The target is adenylate kinase from Thermoproteota, an enzyme that transfers a phosphate group between adenine nucleotides. The site is a patch of helices and loops where leucine side chains lie among charged arginines, lysines and glutamates, beside a stretch of exposed backbone.

The target's sequence: MRHPFKVVVVTGVPGVGKTTVIKELQGLAEKEGVKLHIVNFGSFMLDTAVKLGLVEDRDKIRTLPLRRQLELQREAAKRIVAEASKALGGDGVLIIDTHALVKTVAGYWPGLPKHVLDELKPDMIAVVEASPEEVAARQARDTTRYRVDIGGVEGVKRLMENARAASIASAIQYASTVAIVENREGEAAKAAEELLRLIKNL

The starting design, an 86-residue helical minibinder: SKSLEENVKAMLEIIKNSPSLNDIQKERGSDSIRFLGFSFSGLLEKLIREAKSEESIKKMLKDYFGNDPSKALLSLLVLVISKINA

Computed backbone of the complex, before any changes:
């Protein structure tokens, strides 16, 4: 019961350069005539909460209780698939930019739980990785985006290891492929080329 | 003794036929009621059963979701709950 379009989840710990890789992928796909529909899951979920009136506006949102996040995540996933179906028709690729694992004050939280995966039915989970040193440096510079202290380079290493494990656990549920995509400094275009090559083999 | 499904249908009719809501408000309001009925049915049942004022609805939503609701959703719930319980 897969979707008529391909579904690729692109994940990685904050600071791996995932946004840059996806931007390069978009440019390559345009050149090669591959239709992409790209969605950031977290942004889409917050926008959904605002549209539904659950929060007053996006700028004033507080962290939703975990149980409420789970239902909102499922609703967001449904709406993402519906929009992708409208945009892609019956072919092309839905790219979902998200985190497979998030560190919270209550522990590690899976960004791809069963009821989200039941809606997305991913063909691939792509894990973008970069050196832990580069990641830690980027996280230190952008404290407004990261709500929980990751613990420097060693904390990043642990999060990357656990995020890969979470991605594999999620992939097993829908027989998704797992792609490890290295984003070396200055080489986001090469990472995007590899990702597009892998997507074409789905 | 009305089921939640019957109450949701009644709420959707109230929204559809409201002279005070424009087409965008009707669409968004119906969307919110369907979502609450499907995903947060226990909350919606509690609102129907227990809410007696705008202030109580706002408090119940804030307690449940951890955030103030939009004015649009709050006003909508006041409208549909008052009409269902009339």
């Amino acid at each position: 019961m897969r979707h008529p379009f391909k579904v690729v989840v692109v994940t990685g710990v904050p600071g791996v350069g995932k946004t840059t890789v996806i931007k390069e992928l978009q440019g390559l796909a345009e050149k090669e005539g591959v239709k992409l529909h790209i969605v950031n899951f977290g942004s889409f979920m917050l926008d959904t909460a605002v549209k539904l009136g659950l929060v007053e506006d996006r700028d004033k949102i507080r962290t939703l209780p975990l149980r409420r996040q789970l239902e909102l995540q499922r609703e967001a996933a449904k709406r993402i698939v519906a929009e992708a179906s409208k945009a892609l028709g019956g072919d092309g690729v839905l790219i979902i930019d998200t985190h497979a694992l998030v560190k919270t004050v209550a522990g590690y939280w899976p960004g791809l739980p069963k009821h989200v995966l039941d809606e997305l039915k991913p063909d691939m989970i792509a894990v973008v990785e970069a050196s832990p040193e580069e990641v830690a440096a980027r996280q230190a510079r952008d404290t407004t985006r990261y709500r929980v202290d990751i613990g420097g380079v060693e904390g990043v290493k642990r999060l990357m290891e656990n995020a890969r494990a979470a991605s594999i656990a999620s992939a097993i549920q829908y027989a998704s492929t797992v792609a490890i995509v290295e984003n070396r400094e200055g080489e986001a275009a090469k990472a995007a080329e590899e990702l597009l090559r892998l997507i074409k083999n789905l | 003794s009305k089921s939640l499904e019957e109450n949701v249908k009644a709420m959707l009719e109230i929204i559809k036929n409201s002279p005070s809501l424009n087409d965008i408000q009707k669409e968004r309001g119906s969307d919110s009621i369907r979502f609450l009925g499907f995903s947060f049915s226990g909350l919606l049942e509690k609102l129907i059963r227990e809410a007696k004022s705008e202030e109580s609805i706002k408090k119940m939503l804030k307690d449940y979701f951890g955030n103030d609701p939009s004015k649009a959703l709050l006003s909508l719930l006041v409208l549909v709950i008052s009409k269902i319980n009339a």

At the start, the binder's second helix lies against target Leu52, Leu54, Glu71, Glu75 and Arg79. Its fourth helix meets target Leu54 and Arg68, and the loop that follows runs alongside target Gly53, Val55 and Glu56.

Every structure here is generated by a model, and every effect on binding is predicted from those structures rather than measured. Each round makes one or two swaps in the template, meaning the best design so far.

## Round 1: F35V and D68N

What comes of pairing F35V, in the second helix, with the loop swap D68N? Predicted binding is weaker, and neither is kept. Binder Phe35 rests against target Leu52, Leu54 and Glu75, a span valine may be too short to cover. D68N removes a negative charge near target Glu56, which looks helpful in principle, but the variant cannot be placed reliably and the two effects cannot be separated.

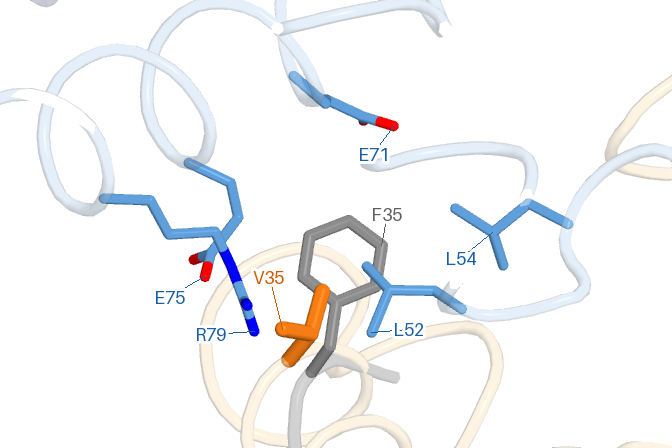
F35V beside target Leu52, Leu54 and Glu75, with the old side chain gray, the new one orange and target residues blue. Here and below, any dashes link polar atoms that lie close in one sampled model; a bond that most other predictions lack is treated as absent in the text.

## Round 2: D31N and Y64E

How does the binder fare with D31N and, in the fourth helix, Y64E? The modelled interface deteriorates sharply, leaving no dependable arrangement. Binder Asp31 forms a salt bridge with target Arg79, which neutral asparagine cannot reproduce. Binder Tyr64 lies against target Arg68, and glutamate, despite its complementary charge, lacks the ring's broad surface. Either loss could matter.

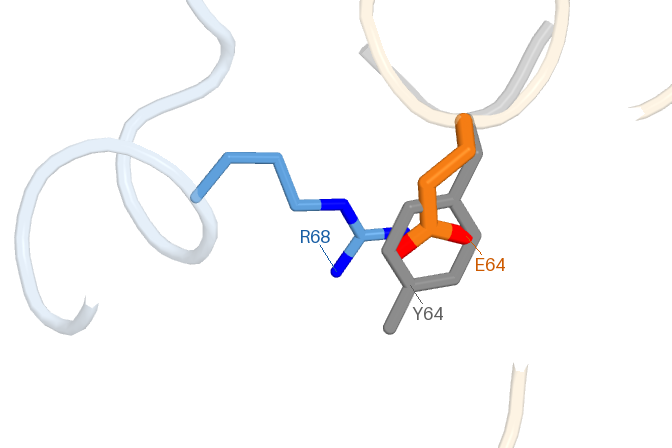
Y64E near target Arg68, with the variant overlaid on the template's pose.

## Round 3: F40D and G66D

What if two loop residues become aspartate, through F40D and G66D? Predicted affinity falls steeply, and the binder's placement becomes uncertain. Binder Phe40 sits against target Arg68 and Glu71, while Gly66 only grazes target Arg62. Asp40 would trade a ring for a negative charge near a glutamate, and Asp66 may restrict a flexible turn.

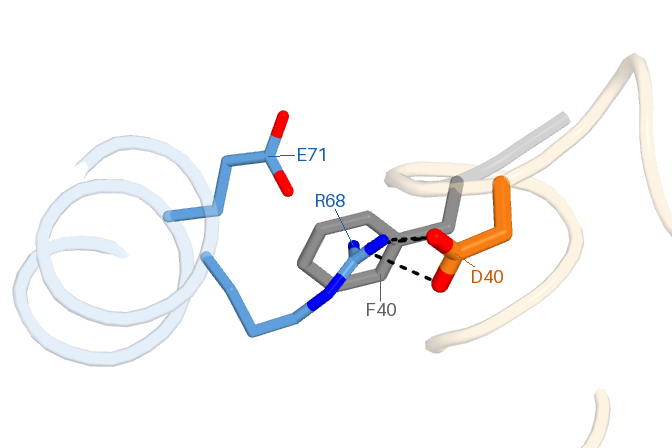
F40D with target Arg68 and Glu71.

## Round 4: S41E

Does S41E, alone in the third helix, make a difference? Predicted binding is much weaker, so the template stays. Binder Ser41 has no consistent contact with the target, and the variant yields no trustworthy complex to inspect. The contacts do not explain this result.

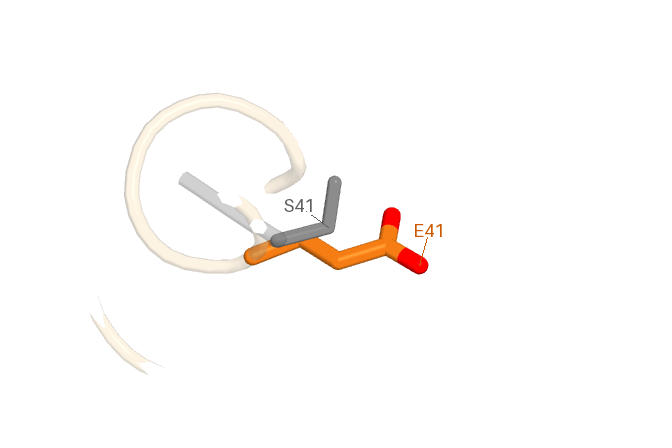
S41E overlaid on the template's pose, with no target residue close enough to draw.

## Round 5: S39A and N67S

Where do the smaller side chains of S39A and N67S lead? To a large fall in predicted affinity, with no clear docking position. Binder Ser39 touches target Glu71, and the loop residue Asn67 meets target Val55 and Arg62, hydrogen bonding to the latter's backbone. Alanine gives up a hydroxyl, and serine may not reach as far as the amide it replaces.

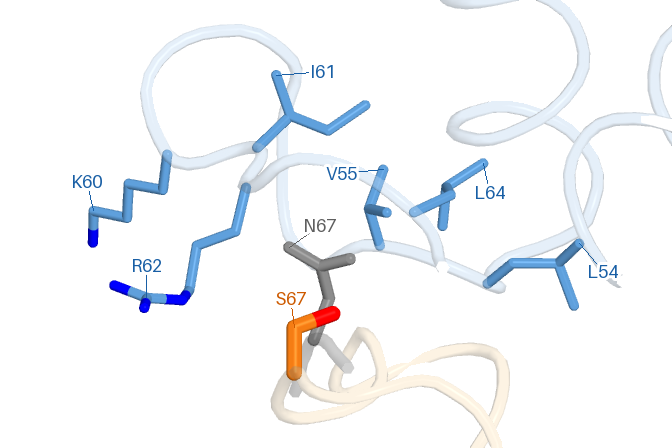
N67S on the template's pose, near target Val55, Arg62 and Leu64.

## Round 6: F38Q and S70Y

What happens when F38Q removes one ring and S70Y adds another? The modelled interface deteriorates badly and loses its definition. Binder Phe38 only brushes target Arg74 and Lys78, whereas Ser70 sits close to target Gly53, joined backbone to backbone by a hydrogen bond. Tyrosine might crowd that close approach, though the pairing leaves the cause open.

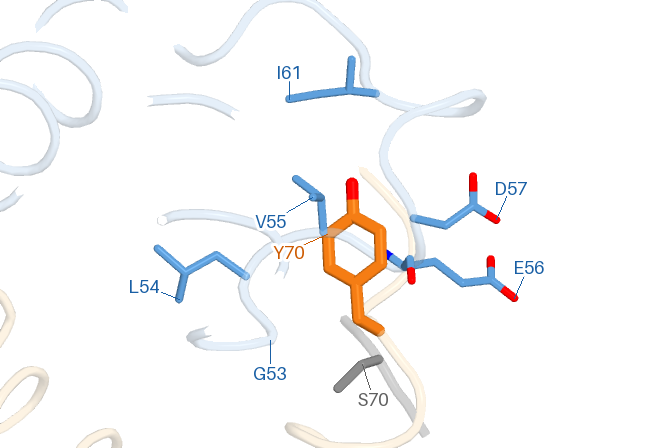
S70Y on the template's pose, alongside target Gly53 through Asp57.

## Round 7: F35W and G66Q

How do the larger residues of F35W and G66Q perform? Predicted binding is far weaker, with no convincing fit. Tryptophan keeps binder position 35 aromatic, but may not suit the space phenylalanine occupies against target Leu52, Leu54 and Glu75. Losing the loop's flexible Gly66 is another possible cause.

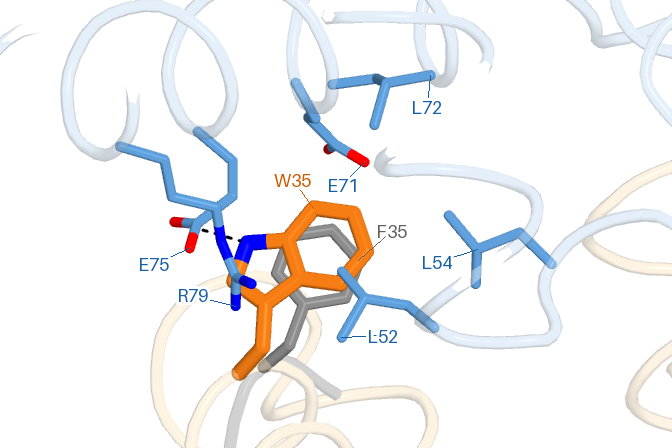
F35W among target Leu52, Leu54, Leu72 and Glu75.

## Round 8: D68K

What does reversing a loop charge with D68K do? Predicted affinity falls a long way. Binder Asp68 shares a backbone hydrogen bond with target Glu56 despite their like charges, so lysine would seem a natural partner. Yet the variant finds no reliable position. Charge pairing does not explain this; aspartate may help shape the loop.

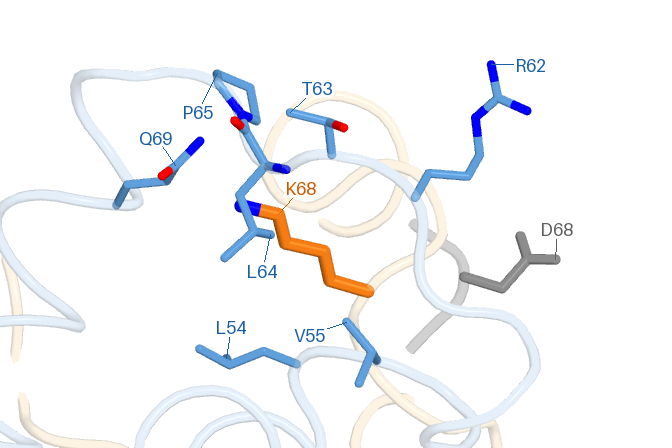
D68K on the template's pose, with target Val55, Arg62, Thr63 and Leu64.

## Round 9: D31W

And D31W, on its own in the second helix? The modelled interface deteriorates severely, and the starting design remains the template. Tryptophan cannot replace the salt bridge from binder Asp31 to target Arg79, and it needs much more room. Without a credible complex, lost charge and added bulk are both plausible reasons.

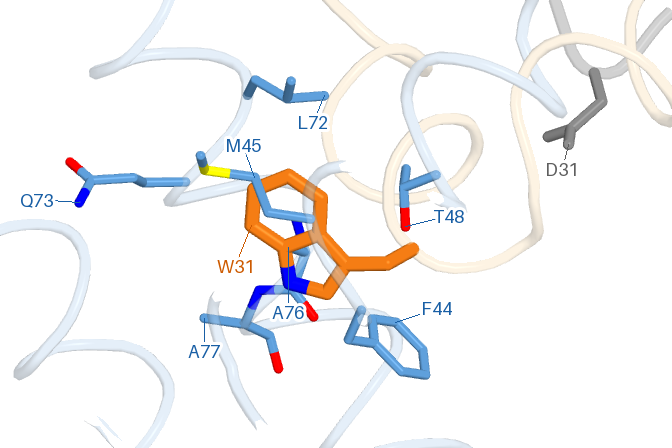
D31W on the template's pose, with target residues including Phe44, Thr48, Leu72 and Ala76.

## Round 10: Y64E and G66Q

How do Y64E and G66Q behave together? Predicted binding is much weaker, and the docking is unresolved. The binder gives up both the ring that lies against target Arg68 and the glycine near target Arg62. Each swap has appeared with another partner, but never alone, so their shares of the loss are unknown.

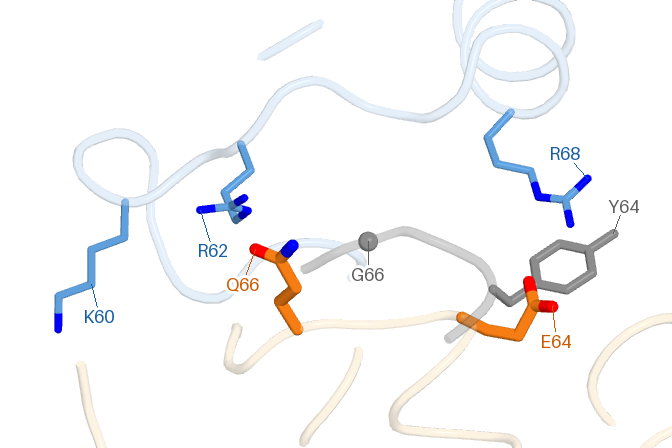
Y64E and G66Q on the template's pose, near target Lys60, Arg62 and Arg68.

## Round 11: F38K and L61F

What follows from F38K in the second helix and L61F in the fourth? Predicted affinity rises sharply, and both swaps enter the template. Binder Leu61 has no steady target contact, but Phe61 reaches target Leu54, adding hydrophobic packing. Binder Ser70 and Lys71 also gain contacts with target Glu56, while Asn67 leaves target Val55.

Binder Lys38 ends up near target Lys78, an unpromising meeting of like charges. That makes Phe61 the easier contribution to rationalize, although neither swap is tested separately.

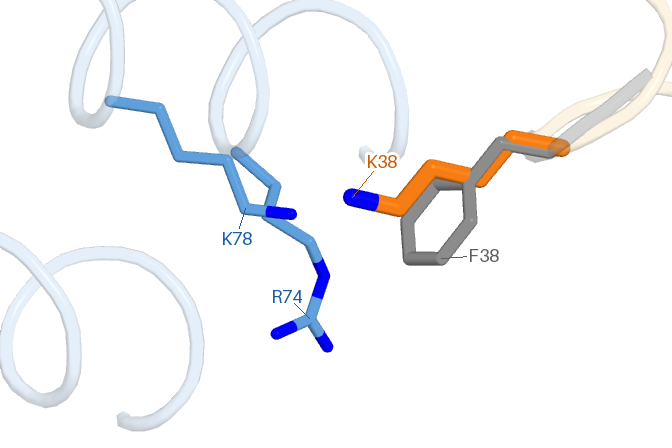
F38K beside target Arg74 and Lys78.

## Round 12: D31K

How does the new template respond to D31K? Predicted binding is far weaker, and aspartate stays. The salt bridge to target Arg79 disappears, and binder Lys31 merely skims target Leu52. Renewed contact between binder Asn67 and target Val55 does not compensate. Together with the asparagine and tryptophan variants, this suggests that position 31 needs its negative charge.

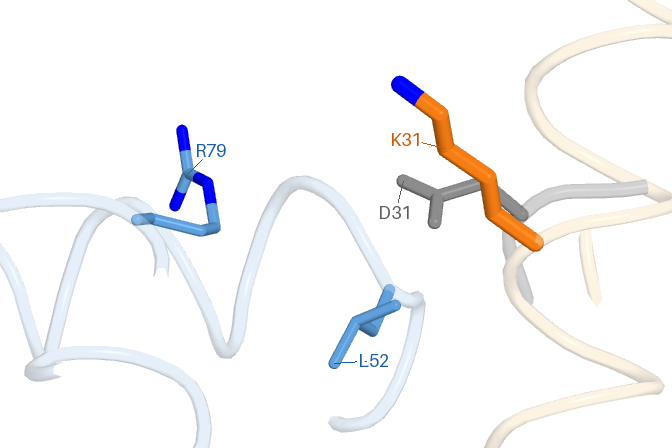
D31K with target Leu52 and Arg79.

## Round 13: F40Y and P69N

What about the loop swaps F40Y and P69N? The modelled interface deteriorates, and both are dropped. Binder Tyr40 still lies against target Arg68 and Glu71, and adds a hydrogen bond to the arginine's backbone. Asn69, like the proline, makes only glancing contacts, while binder Asn67 loses a hydrogen bond to target Thr63. Removing proline may loosen that loop, or the new hydroxyl may cost more to bury than it returns.

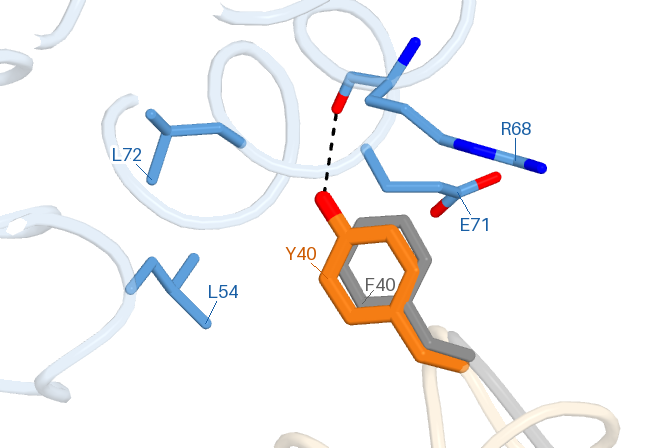
F40Y among target Leu54, Arg68, Glu71 and Leu72.

## Round 14: F65Q and N67V

What if F65Q makes one position polar while N67V makes another hydrophobic? Predicted binding is stronger, and the pair is carried forward. Binder Phe65 contacts target Leu54, Leu64 and Arg68; Gln65 keeps the Leu64 contact and hydrogen bonds to the backbone of Leu54. Binder Val67 rests on target Thr63, giving up asparagine's hydrogen bonds to Thr63 and Leu54.

Nearby, binder Phe40 now reaches target Leu54, and Tyr64 gains a hydrogen bond to target Arg68. The benefit may come from this wider rearrangement.

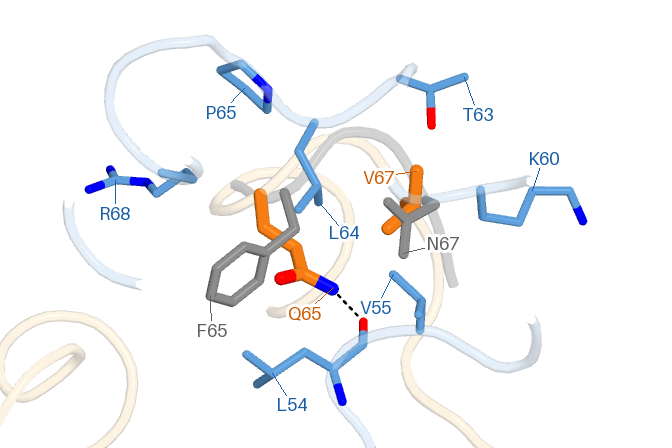
F65Q and N67V with target Leu54, Thr63, Leu64 and Arg68.

## Round 15: S41E

What does S41E do in this setting? Predicted affinity is essentially unchanged, so the template keeps serine. Neither side chain makes a lasting contact with the target. The contrast with round 4 suggests that a swap's effect can depend on the design around it.

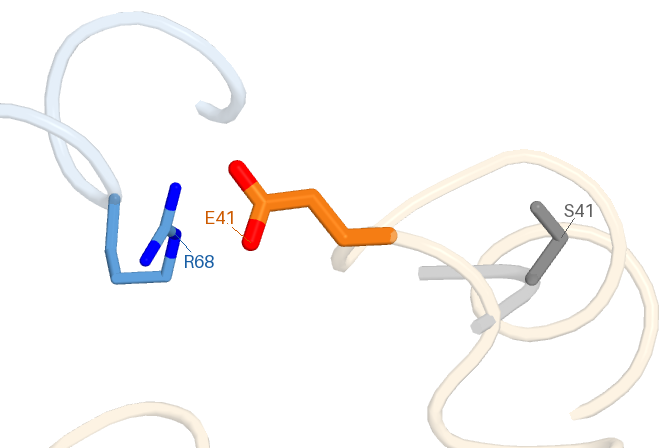
S41E near target Arg68, with the old binder overlaid on the new pose.

## Round 16: S41E and Q65F

And if S41E comes with Q65F? Predicted affinity falls heavily, and the template stands. Binder Phe65 again touches target Leu54, Leu64 and Arg68, but cannot make glutamine's hydrogen bond. The contacts that binder Phe40 and Tyr64 gained in round 14 also vanish. Because S41E alone changes little on this template, Q65F is the likely cause.

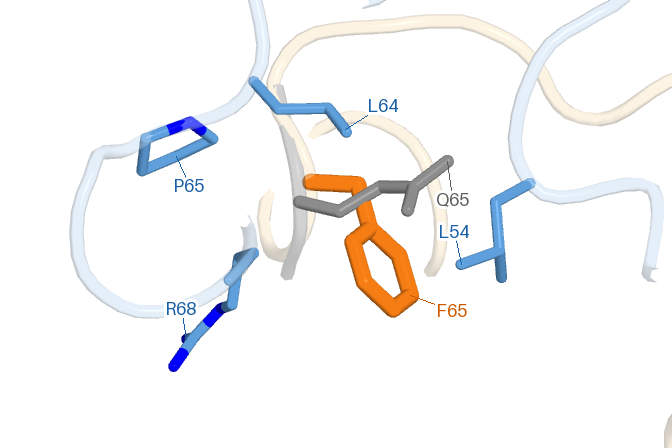
Q65F beside target Leu54, Leu64, Pro65 and Arg68.

## Round 17: S39K and S70V

What is the effect of replacing two serines, with S39K and S70V? The modelled interface deteriorates greatly, with no secure placement, and both serines stay. Binder Ser39 lightly touches target Glu71 and Glu75, so lysine offers a suitable charge but perhaps too much length. Branched valine could disturb the backbone hydrogen bond from binder position 70 to target Gly53.

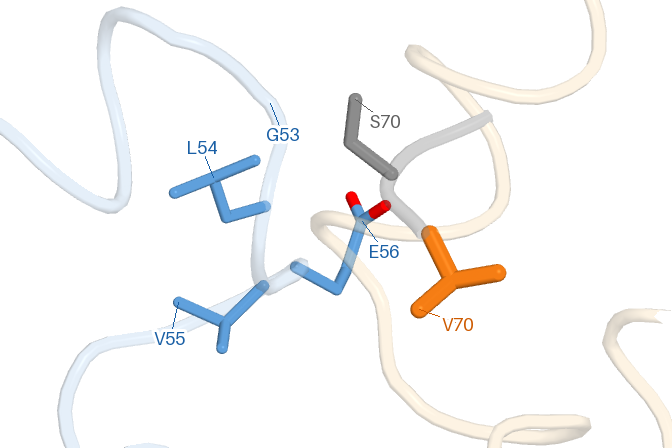
S70V on the template's pose, alongside target Gly53 through Glu56.

## Round 18: Q65Y

How does Q65Y compare? Predicted binding is stronger, and the swap is kept. Binder Tyr65 gives up glutamine's backbone hydrogen bond but nestles against target Leu54, Ile61 and Leu64. Binder Ser39 gains packing with target Glu71, and Val67 with target Val55. Meanwhile, target Arg68 loses its packing with binder Phe40 and Tyr64, and a hydrogen bond to the latter.

Since phenylalanine fares poorly here, a ring alone seems insufficient. The polar tip shared by tyrosine and glutamine may matter, though the contacts show no hydrogen bond for this hydroxyl.

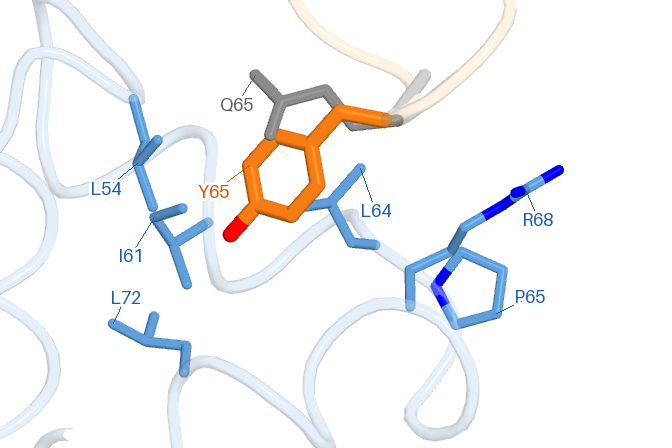
Q65Y among target Leu54, Ile61, Leu64 and Arg68.

## What this target wants

The best design comes from round 18 and carries F38K, L61F, F65Y and N67V relative to the start. Its predicted binding is far stronger, and its interface is modelled with confidence.

Its sequence: SKSLEENVKAMLEIIKNSPSLNDIQKERGSDSIRFLGKSFSGLLEKLIREAKSEESIKKMFKDYYGVDPSKALLSLLVLVISKINA

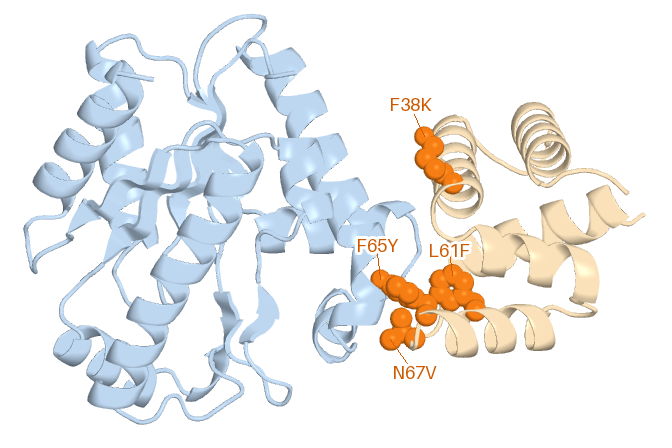
The final complex, with the target pale blue, the binder pale orange and side chains that differ from the start as orange spheres.

The predictions favor aromatic side chains gathered around target Leu54: phenylalanine at binder positions 35, 40 and 61, and tyrosine at 65, where glutamine is the runner-up. Binder Val67 extends this hydrophobic surface to target Val55 and Leu64. They also favor aspartate at binder position 31, opposite target Arg79. The choices at 31 and 65 have support from single swaps, while the others rest on pairs.

Backbone hydrogen bonds complete the modelled interface, linking binder Ser32 to target Leu52, Tyr64 to target Arg68, Ser70 to target Gly53 and Lys71 to target Glu56. Keeping small residues at binder positions 39, 66 and 70 looks prudent, although their replacements all come paired with other swaps.

The predictions argue against removing the charge at 31, resizing Phe35, returning phenylalanine to 65, or trading the rings at 40 and 64 for acids. They also discourage choosing by charge alone: lysine at binder position 68 sharply lowers predicted affinity despite the nearby target Glu56, while the best design tolerates Lys38 beside target Lys78.